A tryptophan, the bulkiest of the amino acids, sits on a strand at the binding site of this target, a cupin domain protein from Cytophagales.

Target sequence: MIHFRKSITYTLLLGTFISTAAYSQTKRQANMAQVQDTALFPKGDPLPGSYFTGNAFFTPLIAKDKNNDFLMGSVTFEPGARTNWHTHPRGQVLIVTEGAGFYQEKNKDARPIKKGDVVNIPENVEHWHGAAAQTKMVHIAITNYEGETNVVWLKPVSEEDYNAVNKQ

Starting minibinder, 71 residues: MDIEKIDFENMTPEELEKLFEEMLEELKERRKKNGEYPTVEELQALSRVYRKYDGLSGSKKFEKKIFQYLL

The predicted pose of the binder on its target:
Amino acid sequence: MIHFRKSITYTLLLGTFISTAAYSQTKRQANMAQVQDTALFPKGDPLPGSYFTGNAFFTPLIAKDKNNDFLMGSVTFEPGARTNWHTHPRGQVLIVTEGAGFYQEKNKDARPIKKGDVVNIPENVEHWHGAAAQTKMVHIAITNYEGETNVVWLKPVSEEDYNAVNKQ
Amino acid sequence: MDIEKIDFENMTPEELEKLFEEMLEELKERRKKNGEYPTVEELQALSRVYRKYDGLSGSKKFEKKIFQYLL
Repeated sequence: MIHFRKSITYTLLLGTFISTAAYSQTKRQANMAQVQDTALFPKGDPLPGSYFTGNAFFTPLIAKDKNNDFLMGSVTFEPGARTNWHTHPRGQVLIVTEGAGFYQEKNKDARPIKKGDVVNIPENVEHWHGAAAQTKMVHIAITNYEGETNVVWLKPVSEEDYNAVNKQ
Repeated sequence: MDIEKIDFENMTPEELEKLFEEMLEELKERRKKNGEYPTVEELQALSRVYRKYDGLSGSKKFEKKIFQYLL
């Protein structure tokens, strides 16, 4: 039918033959473009507004099991989005896979982070992380458990504090 | 209960609240009895049920209960 046989986008040429061939090529090219445009992992479901400012999303990759005493997932922060202040009783590792943002420990200057950076977050250190104001950020999080707990959520990062970080 | 395949889209807030508690209790019992952990699909199902509940009820009742499974 029309939506399966349409070959339109590449057609700079004539007529009815081009429509059929262009339909097939357009569909093939759309598939290739979608592969090139897709993130490393799906964006996933929205994260709770009580623990994040702005729009953040999560795709779980490895749930805790007998072999993996951690939760691993991909976290997407839209521009301006960030976590609350929080701690991890057994620490966390971040691996930035796309974009740019910030990581900040309490009473320290924020550290810019970008694609390719790895952040090793010590246990019980109060911190936050998120996207820059104009750029999304995606990172893998590997979060270790202490029993059934892997995080202690604290207060939001205020707009004032966030804006100060982004002016650095 | 097949947690990952439950159809909850037409449930009322009261039904969703009961469902969420039943899902949590089942996962807790499987953990205690067999040492089983939630699968990725089960974690996603929990998140989607709680989010629908919050959207309909305006409550944040379950956010603290699920944070240990999400991040």

All structures and binding outcomes here are computed from models of the complex, not measured. Each step mutates the baseline, the best binder so far, and its mutations carry forward only if the variant ranks higher.

Step 1. What happens on changing binder leucine 43 to phenylalanine, in helix 2?

Prediction: The variant ranks lower. Leu43 only grazes target Ala63, and with Phe43 the binder cannot be placed reliably. The larger, stiffer ring may not fit here.

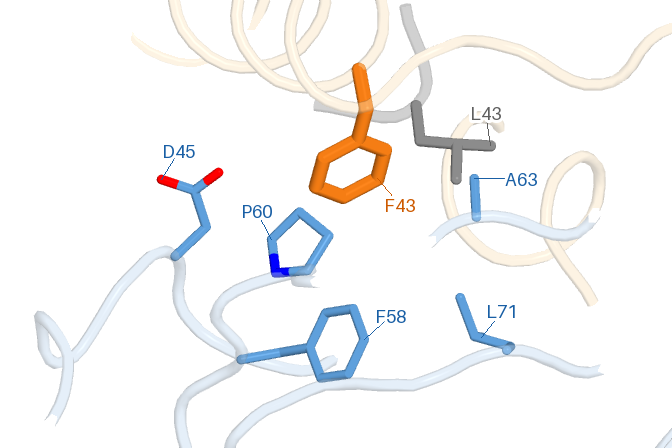
Leucine 43 to phenylalanine, with the old side chain gray, the new one orange, and target residues including Phe58, Pro60 and Ala63 blue. In every panel, a dashed line is a polar contact in that particular model; a bond that most other predictions lack is treated as absent in the text.

Step 2. What about glutamate 63 to phenylalanine, in binder helix 3?

Prediction: Predicted affinity decreases. Glu63 rests against target Pro48 and hydrogen-bonds to Ser50, whereas the variant has no dependable pose. A phenylalanine side chain cannot make that bond, which may account for the loss.

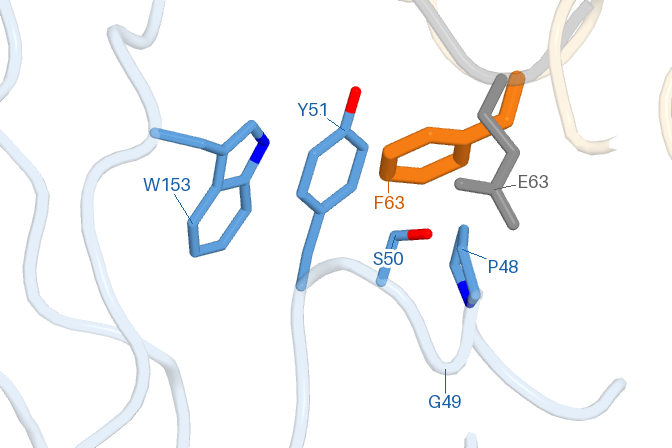
Glutamate 63 to phenylalanine, overlaid on the earlier pose, with target Pro48, Ser50 and Tyr51.

Step 3. How does glutamine 68 to methionine, also in helix 3, fare?

Prediction: The ranking is about the same, so Gln68 stays. It brushes target Tyr145, Glu148 and Asn150, while Met68 lies against Glu148 and hydrogen-bonds through its backbone to Tyr145. Such a bond needs no particular side chain, so methionine may add little.

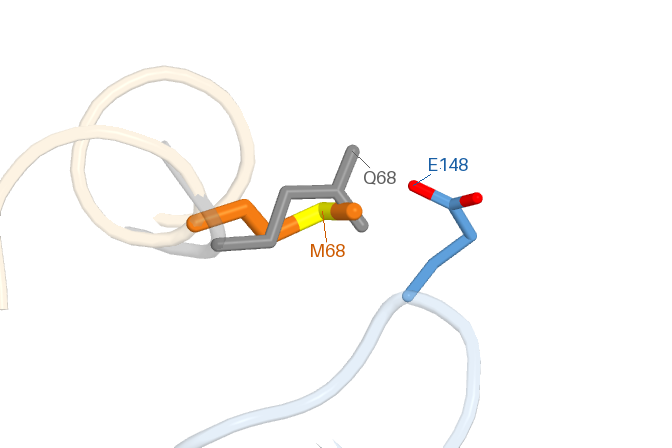
Glutamine 68 to methionine, with target Glu148.

Step 4. What follows from phenylalanine 67 to tyrosine, in the same helix?

Prediction: The variant is predicted to bind better and becomes the baseline. Phe67 contacts target Tyr51 and Trp153. Tyr67 keeps both, adds Pro48 and Phe52, and hydrogen-bonds to the Pro48 backbone. Binder Glu63 also settles against target Ser50. The added hydroxyl probably anchors the ring without sacrificing its aromatic packing.

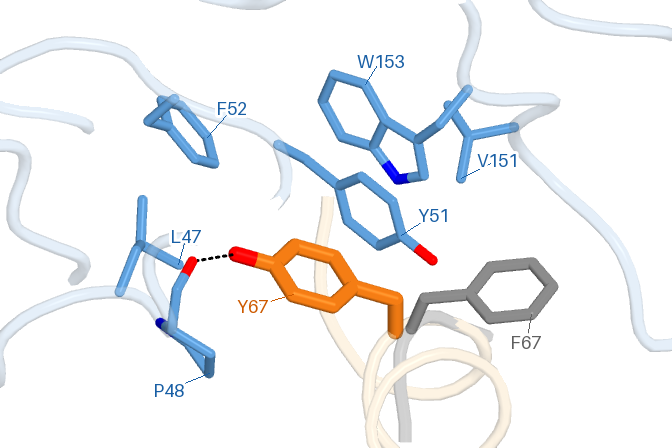
Phenylalanine 67 to tyrosine, with target Pro48, Tyr51, Phe52 and Trp153.

Step 5. What comes of pairing arginine 51 to leucine, in helix 2, with leucine 71 to phenylalanine, at the binder's C-terminus?

Prediction: Predicted affinity increases, and both mutations are kept. Arg51 touches target Pro46 and forms a salt bridge with Asp45; Leu51 meets Pro48 instead. Binder Leu71 lies against target Leu47, Phe58 and Val75, whereas Phe71 sits among Phe52, Val75, Thr83, His86, His88, His129 and Trp153, its backbone hydrogen-bonding to Gln92 and Thr143. Binder Leu70 takes over the contact with target Leu47. A pocket lined with rings plausibly suits phenylalanine, though neither mutation is tested alone.

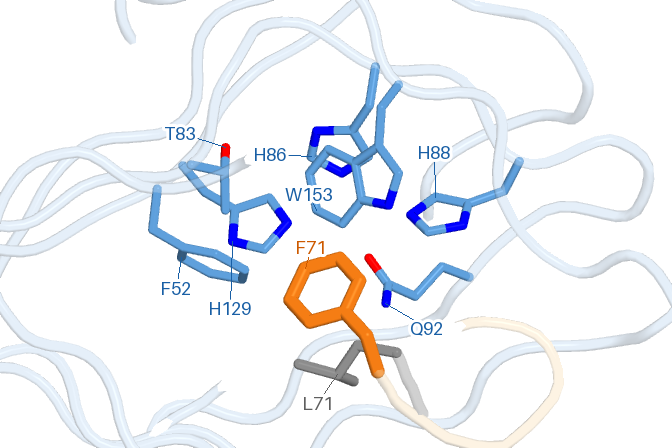
Leucine 71 to phenylalanine, with target Phe52, His86, His88, His129 and Trp153.

Step 6. What is the effect of tyrosine 37 to phenylalanine, in the loop between binder helices 1 and 2?

Prediction: The variant ranks far lower. Tyr37 lies along target Lys64, Asp65 and Lys66, while Phe37 meets Lys64, Tyr145 and Glu148, and the binder shifts. Its Arg31 gains a salt bridge to target Glu148, but its Arg48, Leu51 and Glu63 lose packing against Asp45, Pro48 and Tyr51, respectively. The hydroxyl may help hold this particular baseline against the target's charged loop.

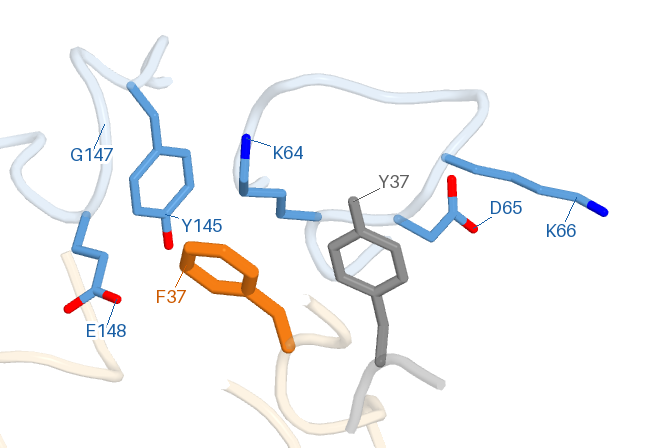
Tyrosine 37 to phenylalanine, with target Lys64, Asp65, Lys66, Tyr145 and Glu148.

Step 7. How does the binder respond to lysine 64 to proline, in its own helix 3?

Prediction: It is predicted to bind far worse. Binder Lys64 hardly reaches target Tyr51, yet the variant yields no trustworthy pose. Proline lacks the amide hydrogen that helices rely on, and probably distorts the one carrying Glu63 and Tyr67.

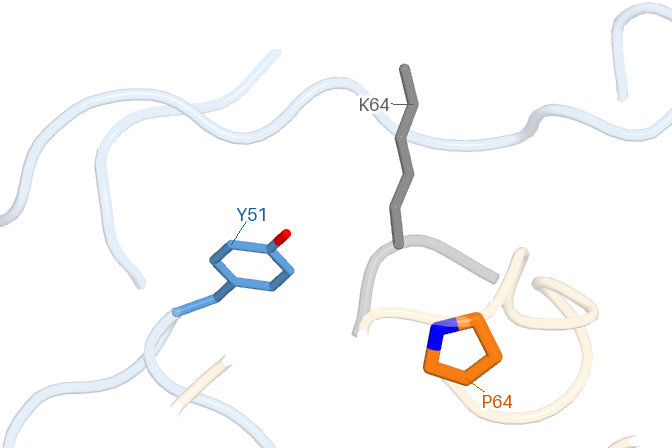
Lysine 64 to proline, overlaid on the earlier pose, with target Tyr51.

Step 8. What if tyrosine 37 to serine accompanies glutamine 44 to lysine, in binder helix 2?

Prediction: The pair is expected to reduce affinity. Ser37 keeps target Lys64 but loses Asp65 and Lys66, while Lys44 touches Pro60 as Gln44 does. Among other rearrangements, binder Arg48 loses its packing against target Asp45. Serine may be too short to span the target loop, but either mutation could be responsible.

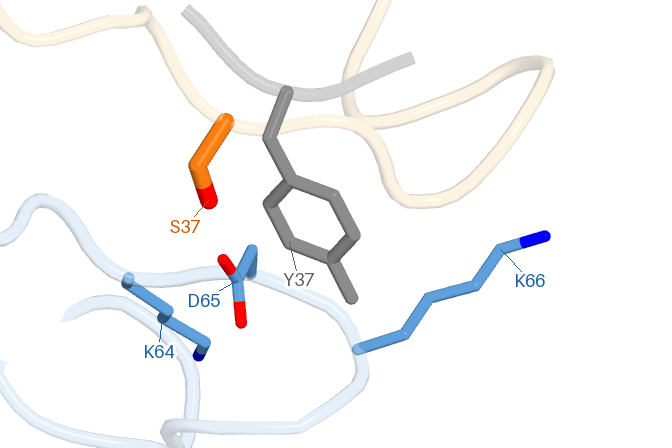
Tyrosine 37 to serine, with target Lys64, Asp65 and Lys66.

Step 9. Where does asparagine 34 to glutamate, in binder helix 1, leave the design?

Prediction: It ranks lower. Neither residue makes a lasting contact with the target. Binder Tyr37 loses target Lys66, and backbone hydrogen bonds rearrange at the binder's C-terminus, but contacts at position 34 do not explain why.

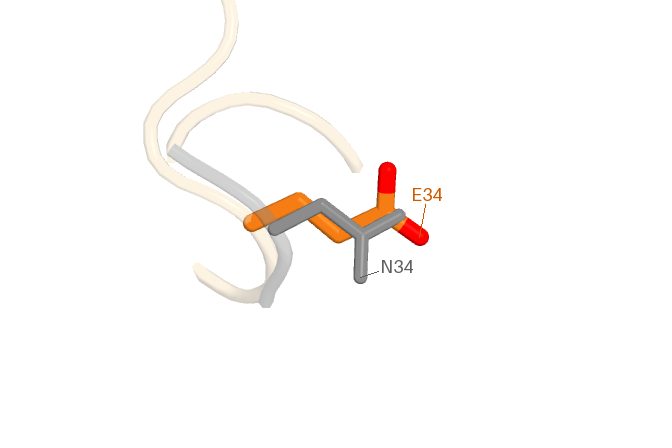
Asparagine 34 to glutamate, with no target residue near enough to draw.

Step 10. What do tyrosine 37 to asparagine and phenylalanine 71 to tyrosine do together?

Prediction: Predicted affinity decreases sharply. Asn37 retains only target Lys64. Tyr71 loses the histidine-lined pocket and the backbone bonds to target Gln92 and Thr143, resting against Val151 and Trp153 with a backbone bond to Asn150. The pocket may lack room for a hydroxyl, although Asn37 could share the blame.

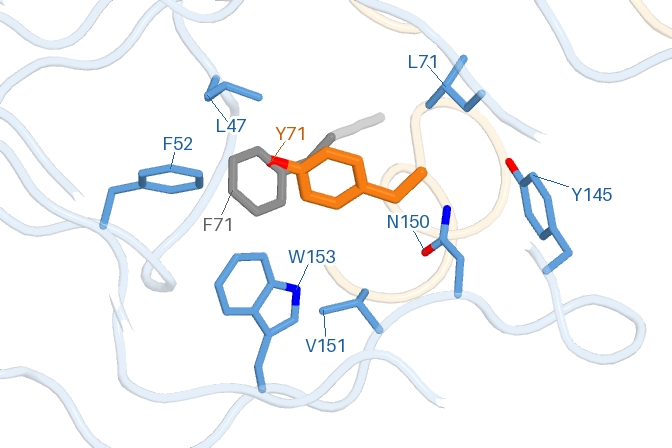
Phenylalanine 71 to tyrosine, the old binder overlaid on the new pose, with target Asn150, Val151 and Trp153.

Step 11. How do glutamine 44 to isoleucine and serine 47 to histidine, both in binder helix 2, fare?

Prediction: They are expected to enhance affinity, and both join the baseline. Ile44, like Gln44, contacts target Pro60. Ser47 only skims target Pro48, whereas His47 lies against Asp45 and hydrogen-bonds to the Pro46 backbone. Binder Leu43 gains target Ala63, while binder Leu51 loses Pro48. The benefit could come from a nonpolar partner for the proline ring, from histidine's longer reach, or from both.

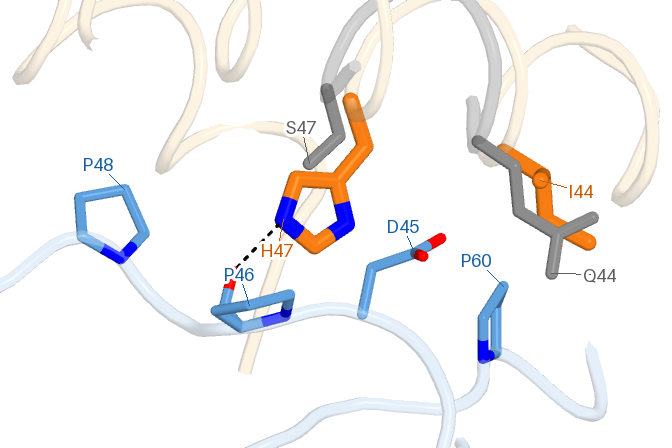
Serine 47 to histidine and glutamine 44 to isoleucine, with target Asp45, Pro46, Pro48 and Pro60.

Step 12. What results from changing binder tyrosine 37 to aspartate and binder lysine 64 to tyrosine?

Prediction: The variant is predicted to bind worse. Asp37 forms a salt bridge with target Lys64 but gives up Asp65, and Tyr64, like the lysine, scarcely touches target Tyr51. Binder Leu70 loses target Leu47, and binder Phe71 loses Thr83 and His86. The new charge pair apparently cannot offset the lost packing.

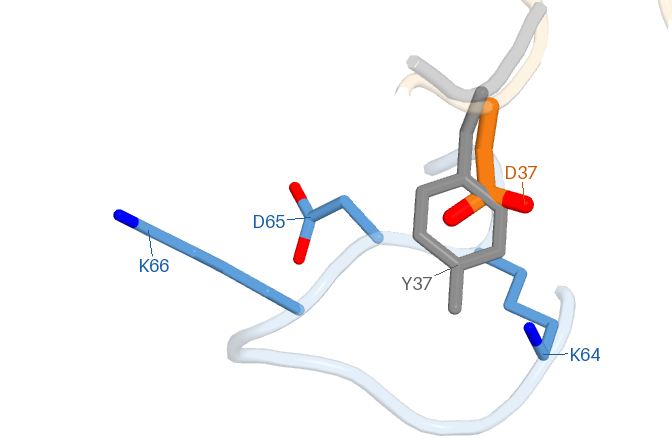
Tyrosine 37 to aspartate, with target Lys64, Asp65 and Lys66.

Step 13. What happens when asparagine 34 to glutamate is combined with tyrosine 37 to phenylalanine?

Prediction: Predicted affinity is essentially unchanged, and the baseline stands. Position 34 still has no stable target contact, and Phe37 keeps target Lys64 while trading Asp65 for Tyr145. Each mutation lowers the rank of an earlier baseline, so their effects seem to depend on the surrounding sequence.

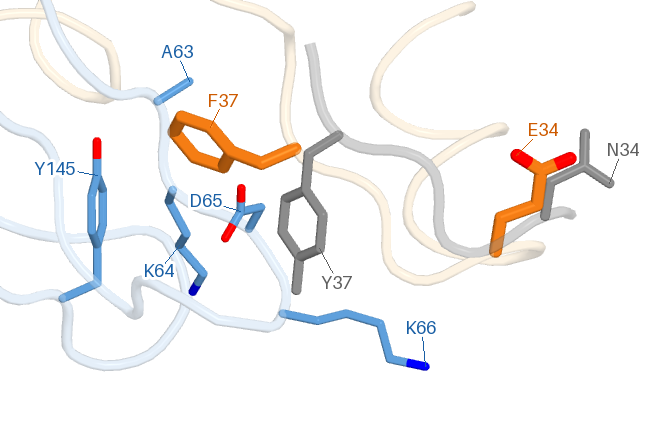
Tyrosine 37 to phenylalanine and asparagine 34 to glutamate, with target Lys64, Asp65 and Tyr145.

Step 14. What about histidine 47 to lysine with arginine 48 to lysine, in binder helix 2?

Prediction: This design ranks far lower. In the baseline, His47 bonds to the backbone of target Pro46 and Arg48 forms a salt bridge with Asp45; with the lysines, no reliable placement emerges. Positive charge alone seems insufficient, perhaps because lysine lacks the flat hydrogen-bonding groups of the originals.

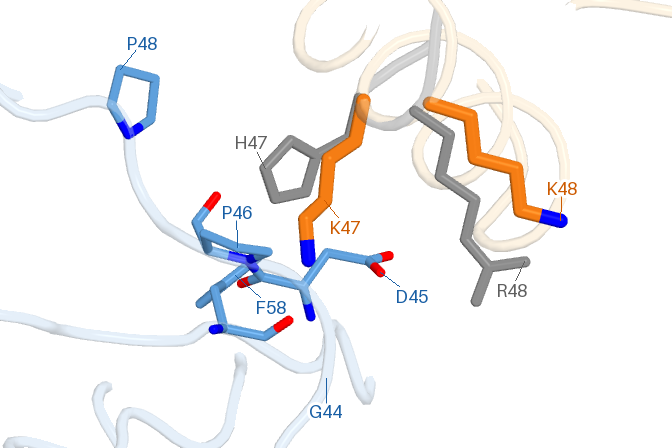
Histidine 47 to lysine and arginine 48 to lysine, overlaid on the earlier pose, with target Asp45 and Pro46.

Step 15. What does asparagine 10 to aspartate do, in a loop near the binder's N-terminus?

Prediction: It is expected to reduce affinity. The mutation adds a negative charge, but neither residue consistently touches the target, so the contacts leave this unexplained.

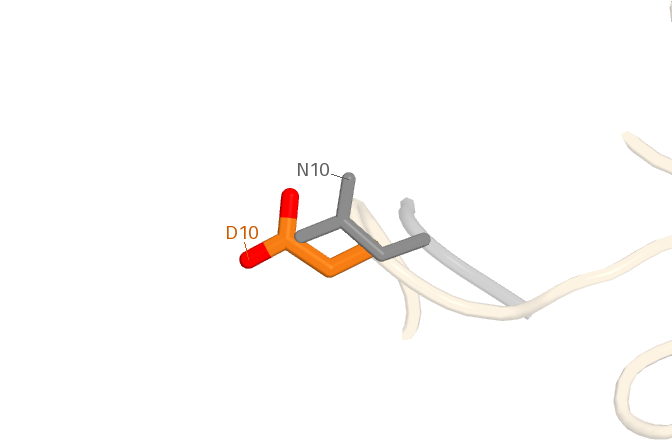
Asparagine 10 to aspartate, with no target residue close enough to show.

Step 16. And asparagine 10 to aspartate together with tyrosine 37 to phenylalanine?

Prediction: The pair ranks about level with the baseline and is not kept. Asp10 has no steady target partner. Phe37 holds target Lys64 without Asp65, and binder Arg31 gains contact with target Glu148. Phe37 appears to offset the cost of Asp10, suggesting that the Tyr37 hydroxyl is dispensable in this setting.

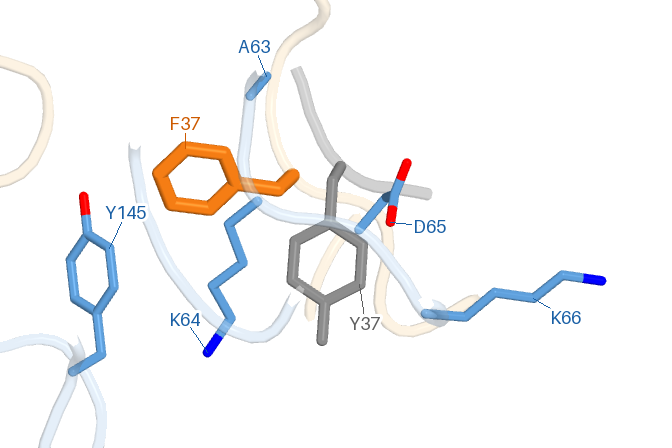
Tyrosine 37 to phenylalanine, with target Lys64, Asp65 and Lys66.

Step 17. How do valine 40 to isoleucine and arginine 48 to tyrosine, both in helix 2, affect the binder?

Prediction: It is predicted to bind far worse. Val40 nestles against target Pro60 and Ile62, and Arg48 pairs with target Asp45, but the variant's position is uncertain. Tyrosine cannot supply that salt bridge, and isoleucine may crowd its neighbours; the two effects cannot be separated.

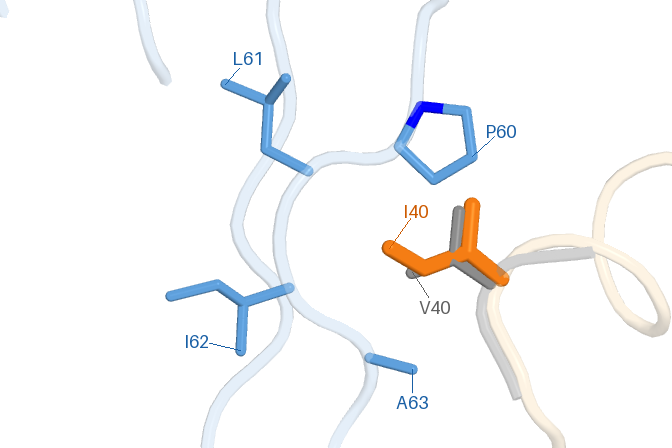
Valine 40 to isoleucine, overlaid on the earlier pose, with target Pro60 and Ile62.

The best design overall comes from step 11: MDIEKIDFENMTPEELEKLFEEMLEELKERRKKNGEYPTVEELIALHRVYLKYDGLSGSKKFEKKIYQYLF

It carries glutamine 44 to isoleucine, serine 47 to histidine, arginine 51 to leucine, phenylalanine 67 to tyrosine and leucine 71 to phenylalanine. It ranks far higher than the start, and its interface is predicted with confidence.

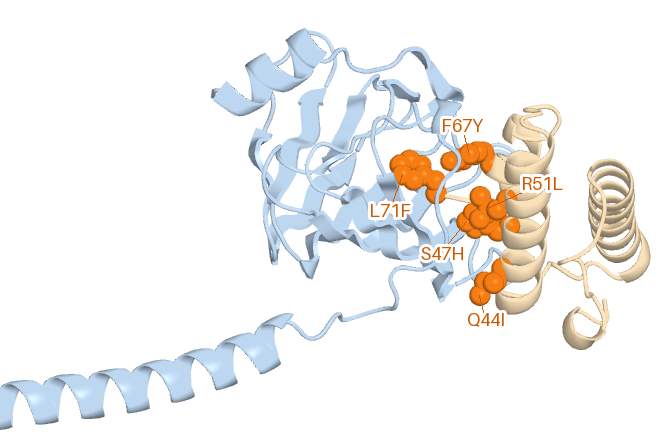
The final complex, with the target pale blue, the binder pale orange and side chains that differ from the start as orange spheres.

For this target, the predictions favor aromatic anchors near the binder's C-terminus. Phenylalanine at 71 fills the target's pocket of histidines, Phe52 and Trp153, while tyrosine at 67 combines ring packing with a hydrogen bond to the target's Pro48 backbone. Beside them, binder Leu70 covers target Leu47, Pro48 and Phe58, and binder Glu63 offers a polar partner to Ser50.

Along binder helix 2, they favor aliphatic side chains at 40, 43 and 44 against target Pro60, Ile62 and Ala63, and leucine at 51 against Pro46. Histidine at 47 and arginine at 48 engage the target's Pro46 backbone and Asp45, although most of this helix's evidence comes from paired mutations. Binder position 37 does best with an aromatic ring against target Lys64, tyrosine being the more dependable choice.

The predictions disfavor proline at binder position 64, phenylalanine at 43 or 63, and lone acidic substitutions at 10 or 34. They also weigh against the combinations that shrink residue 37, replace Arg48 or add a hydroxyl to Phe71.